The starting design was a 69-residue minibinder against an N-acetyltransferase domain-containing protein from Arcobacteraceae, and it had no reliably predicted position on that target. All structures and outcomes described here were computed, not measured experimentally.

Target sequence: MNLQFKELQKEDIKEVILLINQAYRGEKKDKAWTTESHILDGIRVNEDMMEEILKEKETKTYIAKIDNKIVGTIQVKLDGESIHVGLFAVDTKSQASGIGKKLLEFAENSATKLWQKSIFLIEVISTRTELMQYYIRRGYQNTNSFIEFPKSEHWTPNTNEELKLLVLKKTI

Starting binder sequence: MTREELDREYVEMWRELDEAGVPDASEWSEEARELAREIWERILRFDGSEEEAREILRLMRRLMEILLR

Structure prediction before any mutation:
């Protein structure tokens, strides 16, 4: 296995969008167990959104590649004293191989080095138990702090439940 | 038991499961996944009651028994 971590480039955008949308909007029968398709309709990202992300100086997007295929992606964004982690996705066929753990560790270490900050925050829909377990296993802690779920023209709730984001924190 | 103490116990449970090589939840029985969901939902709603803390810890021990066997 020739696993490499790189910073996202413009030519990678089309491939990474498919990966992200499959991970967040795919069906559980396709091993997209972190999917939100039972809560949200629509897409997670499009080309315009990703191109704007590439222009942001305090945002880094890293990708994991095996044999020239993108199998994972993760974003870190500096916001004051904290680094926010988001858009974290691993190819459904690769999820059992530990690539996610390695990619998250790579991003955390890279961002710590780049920005000299040690506090990492992740915002997760509070009812996504499997995703909470995943981040807890990676050393994130429940802050019991909630944020309103962001509005977007690209997705709509398909449930009556109030959606809130729970903030998880890791200090390295 | 405080919220902070309960959160530490929850993290410690996952650390032990990870060290034992327990696979991620996609490979668990439905019973184990449902128990894990119940534990988390109770943690989210935890208000400091000692009786509730004991019940959550009991459920956590049961989950560990299932997964470590």

Mutations were made only in the binder. Each design was built on, and compared with, the best design up to that point, called the baseline.

## Design 1: positions 25 and 28

Our model estimated that proline in place of Ala25, with phenylalanine in place of Trp28, greatly boosted binding. Both lay in the loop between the binder's first two helices. A defined complex emerged, with Pro25 resting against target Trp33, Glu130 and Gln133, and Phe28 grazing target Gln133 and Arg137. Proline may have stiffened the loop in a suitable shape, although neither mutation was tested alone. The pair became the baseline.

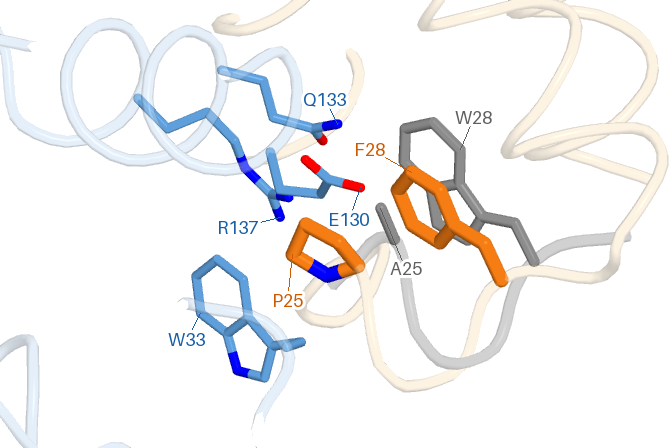
Pro25 and Phe28 near target Trp33, Glu130, Gln133 and Arg137, with old side chains gray, new ones orange and target residues blue. These views use one predicted model apiece and draw its polar contacts as dashes; only those that persist from model to model count as bonds in the text.

## Design 2: positions 10 and 18

Predicted binding with arginine in place of Tyr10 and proline in place of Asp18 was far weaker than for the baseline. In the binder's first helix, Tyr10 had lain against target Ile136, and Asp18 had formed salt bridges with target Arg137 and Arg138. The variant could not be placed reliably, perhaps because it removed that acid, added a positive charge and put proline within a helix.

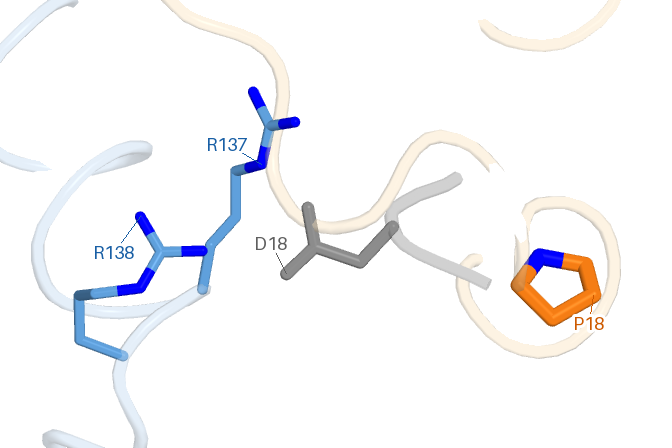
Proline in place of Asp18, overlaid on the baseline complex near target Arg137 and Arg138.

## Design 3: positions 25 and 40

Isoleucine in place of Pro25, with arginine in place of Trp40, severely weakened the modelled interaction. Pro25 had supplied loop contacts, while Trp40, in the second helix, had nestled against target Thr129, Met132 and Leu166 and hydrogen-bonded to the backbone of target Ser126. No dependable complex remained. Arginine probably suited this partly hydrophobic patch poorly, but losing the proline may also have mattered.

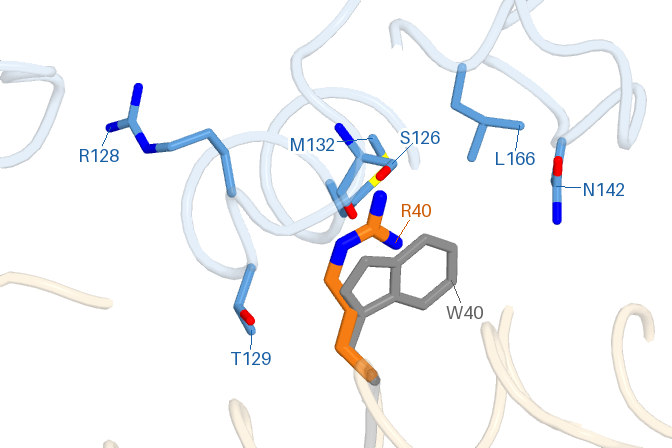
Arginine in place of Trp40, overlaid on the baseline complex near target Ser126, Thr129, Met132 and Leu166.

## Design 4: positions 18 and 37

The model estimated that leucine in place of Asp18, with lysine in place of Arg37, sharply diminished binding. The binder's position became uncertain. Arg37 had only brushed target Thr129, and lysine preserved its charge, so the likelier cause was that leucine could not replace the salt bridges of Asp18.

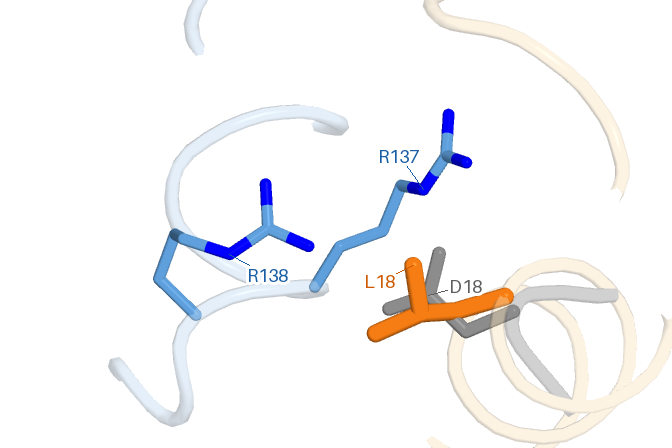
Leucine in place of Asp18, overlaid on the baseline complex beside target Arg137 and Arg138.

## Design 5: position 44

Computed binding strength with phenylalanine in place of Leu44 was far below the baseline. From the second helix, Leu44 had fitted against target Ser126, Thr127 and Phe146. Although the position stayed hydrophobic, this single mutation left no convincing arrangement of the two proteins, suggesting that a larger, rigid ring fitted the site poorly.

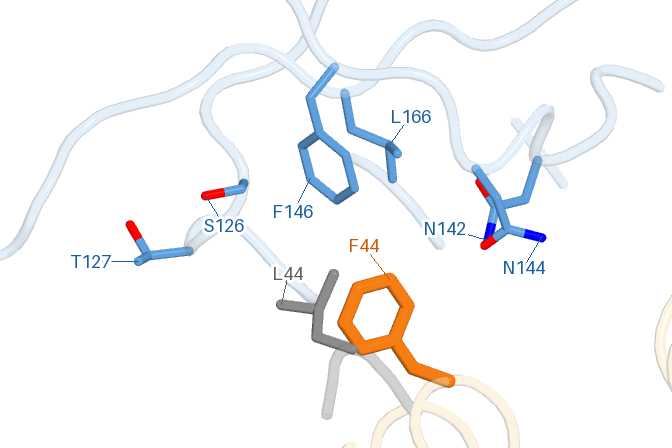
Phenylalanine in place of Leu44, with target Ser126, Thr127, Phe146 and Leu166.

## Design 6: positions 7 and 28

Valine in place of Asp7, with tryptophan in place of Phe28, greatly weakened the predicted interaction. Valine could not reproduce the hydrogen bond from Asp7, in the first helix, to target Asn144. Tryptophan restored the starting residue where Phe28 had made only glancing contact. Either change could have accounted for the loss of a well-defined complex.

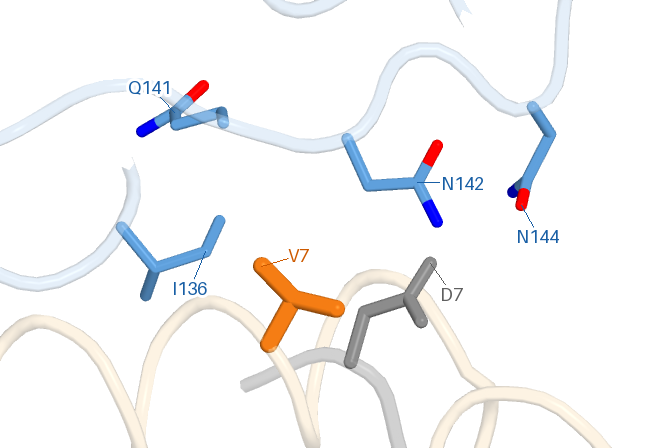
Valine in place of Asp7, with target Ile136, Gln141, Asn142 and Asn144.

## Design 7: position 7

Our model estimated that glutamate in place of Asp7 greatly diminished binding. The charge was unchanged and the side chain just one carbon longer, yet the binder no longer docked reliably. The hydrogen bond to target Asn144 may therefore have depended on the shorter reach of aspartate.

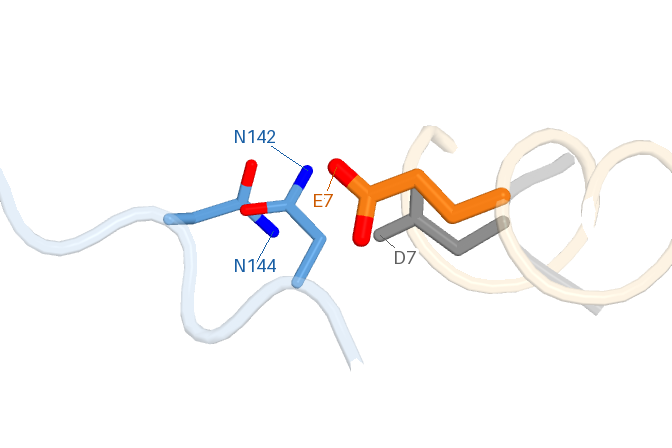
Glutamate in place of Asp7, overlaid on the baseline complex near target Asn142 and Asn144.

## Design 8: position 18

Predicted affinity with phenylalanine in place of Asp18 was far lower than for the baseline. An aromatic ring can stack against arginine, but here it gave no credible complex. Together with the proline and leucine variants, this isolated change suggested that target Arg137 and Arg138 favored a negatively charged partner.

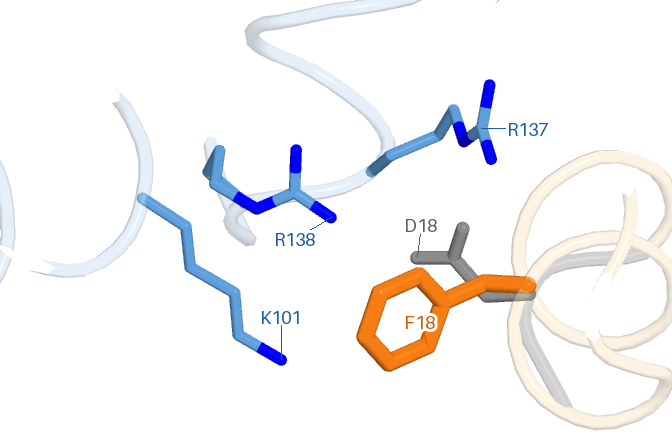
Phenylalanine in place of Asp18, overlaid on the baseline complex near target Lys101, Arg137 and Arg138.

## Design 9: position 26

Proline in place of Ser26 strengthened the modelled interaction with the target. Serine had only skimmed target Trp33 and Gln95, whereas proline settled against that tryptophan. Elsewhere, binder Arg15 gained a hydrogen bond to the backbone of target Gly139. Proline rings sit well on aromatic faces and restrict loop motion, and either property may have helped. This design became the baseline.

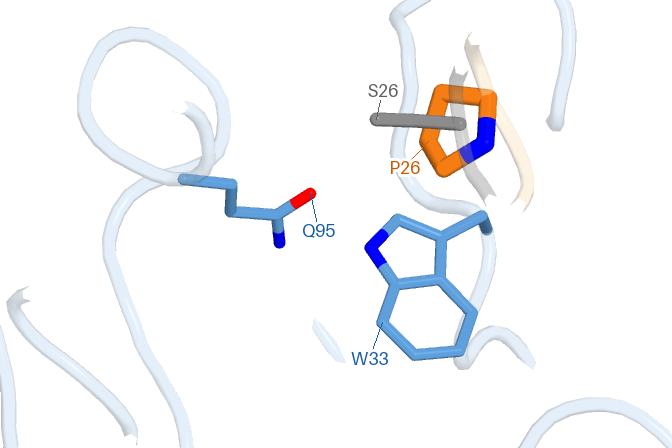
Proline in place of Ser26, with target Trp33 and Gln95.

## Design 10: position 10

The model estimated that asparagine in place of Tyr10 sharply reduced binding. Packing against target Ile136 gave way to a hydrogen bond with target Gln133. Binder Asp24 and Arg33 gained salt bridges to target Arg138 and Glu130, respectively, and binder Arg37 leaned on target Thr129. However, binder Arg15 lost its bond to target Gly139, and binder Pro25 lost its packing with target Trp33 and Glu130. The new polar contacts apparently could not compensate.

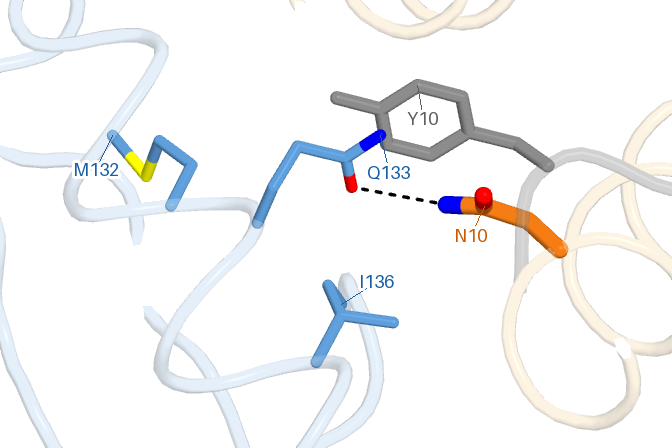
Asparagine in place of Tyr10, with target Met132, Gln133 and Ile136.

## Design 11: positions 14 and 44

Computed binding with phenylalanine in place of Trp14 and tyrosine in place of Leu44 was much weaker than for the baseline. Trp14, in the first helix, had covered target Gln133 and Arg137, while Leu44 made only light contact with target Ser126 and Phe146 in this baseline. The variant had no clear placement. A smaller ring at position 14 may have covered too little, but an aromatic residue at position 44 had already been damaging alone.

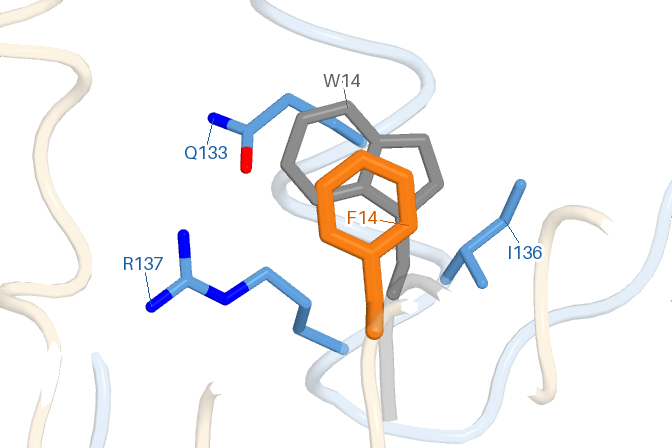
Phenylalanine in place of Trp14, overlaid on the baseline complex near target Gln133, Ile136 and Arg137.

## Design 12: positions 22 and 23

Asparagine in place of Val22, with valine in place of Pro23, severely weakened the predicted interaction. Both original loop residues had hydrogen-bonded to target Arg137 through their backbones. Such bonds need no particular side chain, so the absence of a reliable complex suggested that one or both residues had helped to shape the loop.

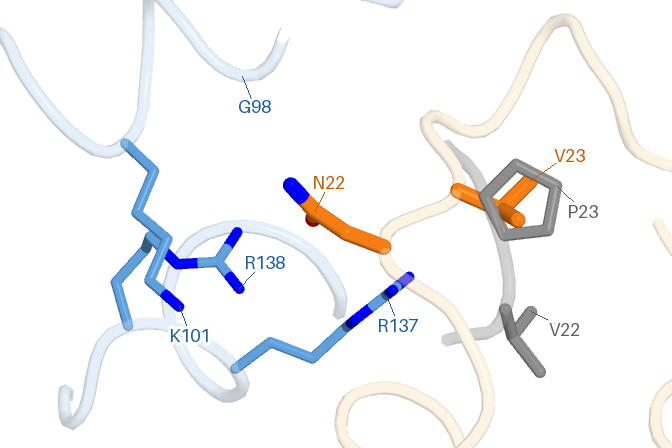
Asparagine in place of Val22 and valine in place of Pro23, overlaid on the baseline complex near target Arg137 and Arg138.

## Design 13: positions 22 and 24

Our model estimated that glutamate in place of Val22, with tyrosine in place of Asp24, greatly diminished binding. The Val22 backbone had bonded to target Arg137, and Asp24 had rested against target Trp33 and Tyr134. The variant's orientation was unresolved. New charge at position 22 or extra bulk at position 24 could have disturbed the loop.

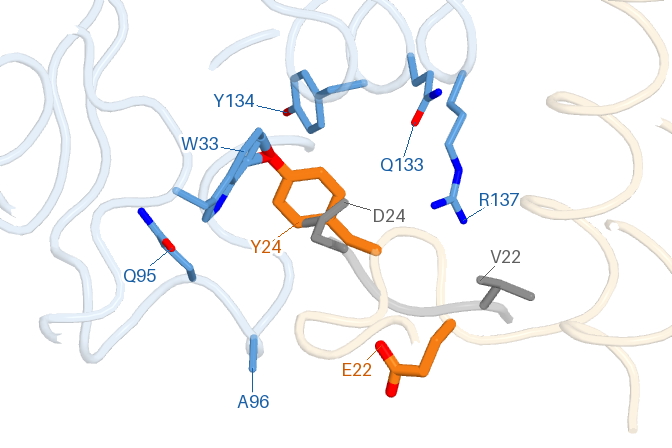
Glutamate in place of Val22 and tyrosine in place of Asp24, with target Trp33, Tyr134 and Arg137.

## Design 14: positions 14 and 16

Modelled binding strength with arginine in place of Trp14 and phenylalanine in place of Glu16 fell far below the baseline. No trustworthy complex was obtained. Glu16 had made no consistent contact with the target, so the more probable cause was exchanging the broad ring of Trp14 for a positive charge beside target Arg137.

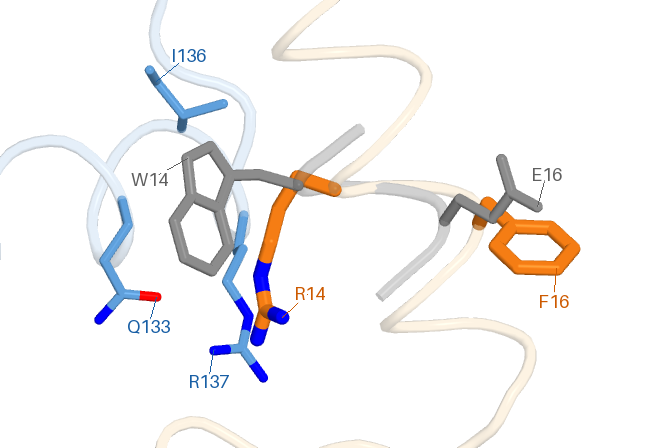
Arginine in place of Trp14 and phenylalanine in place of Glu16, overlaid on the baseline complex with target Gln133, Ile136 and Arg137.

## Design 15: positions 15 and 26

Lysine in place of Arg15, with phenylalanine in place of Pro26, weakened the computed interaction. Arg15 had hydrogen-bonded to the target backbone at Ile136 and Gly139, whereas lysine found no lasting partner. Phe26 kept the contact with target Trp33 and also reached target Glu130, Leu131 and Tyr134.

Binder Arg3, Arg33 and Ala36 gained contacts, but binder Val11 and Pro25 lost their packing with target Ile136 and Trp33, respectively, and binder Trp40 lost its bond to target Ser126. The wider reach of Phe26 seemingly did not offset these losses, although the two mutations were not separated.

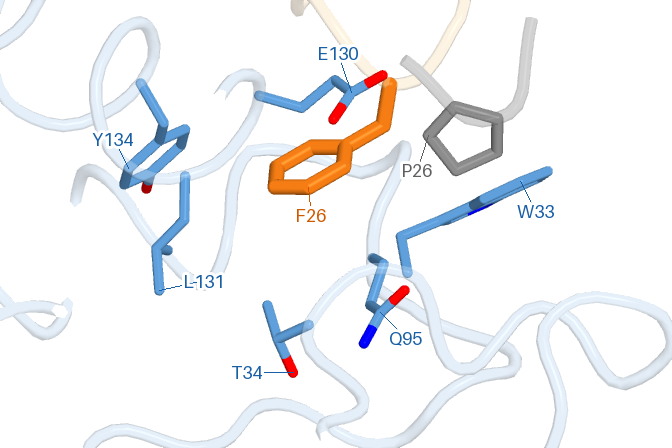
Phenylalanine in place of Pro26, with target Trp33, Glu130, Leu131 and Tyr134.

## Design 16: positions 11 and 16

The model estimated that alanine in place of both Val11 and Glu16 boosted binding. In the first helix, Ala11 touched target Ile136 more lightly than valine had, and position 16 had no regular target partner before or after. Binder Arg15 traded its hydrogen bond to the backbone of target Gly139 for one to that of Tyr140. These contacts did not readily explain the gain, although alanine may have stabilized the helix. Both mutations were kept.

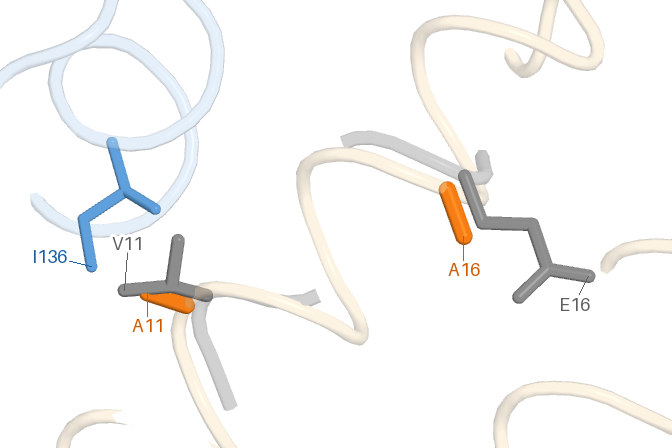
Alanine in place of Val11 and Glu16, with target Ile136.

## What the predictions favored

Design 16 was the best overall, carrying Ala11, Ala16, Pro25, Pro26 and Phe28. It had a confidently modelled interface and far better predicted binding than the starting design.

Final binder sequence: MTREELDREYAEMWRALDEAGVPDPPEFSEEARELAREIWERILRFDGSEEEAREILRLMRRLMEILLR

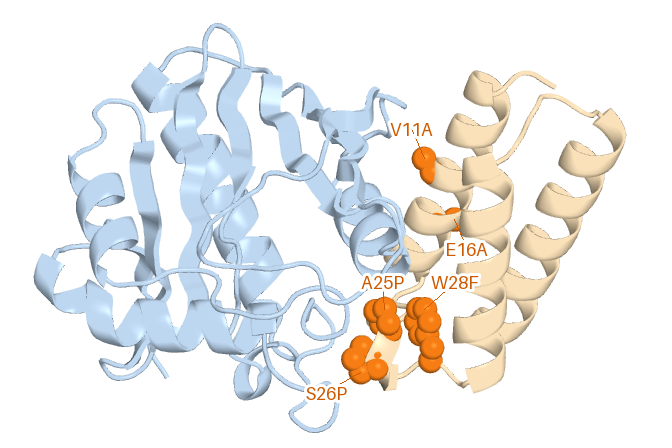
The final complex, with the target pale blue, the binder pale orange and side chains that differ from the start as orange spheres.

Along the binder's first helix, the predictions favored aromatic packing flanked by precise polar contacts. Tyr10 covered target Ile136, Trp14 lay across target Gln133 and Arg137, and the acidic Asp18 paired with target Arg137 and Arg138. Binder Arg3 and the short Asp7 hydrogen-bonded to target Asn144, while binder Arg15 reached the target backbone at Ile136 and Tyr140.

In the binder's loop, they favored compact, constrained residues: Pro25 and Pro26 against target Trp33, Asp24 against target Tyr134, and Val22 and Pro23 presenting their backbones to target Arg137. In the second helix, they favored the large ring of Trp40 over target Thr129, Met132 and Leu166, and the aliphatic Leu44 beside target Phe146.

The clearest changes to avoid, each tested alone, were glutamate at binder position 7, asparagine at position 10, and phenylalanine at position 18 or 44. Replacing binder Trp14, Arg15, Trp40 or residues 22 to 26 of the final loop was also disfavored, although that evidence came only from paired mutations. Neither a chemically conservative substitution nor additional salt bridges ensured that predicted binding was preserved.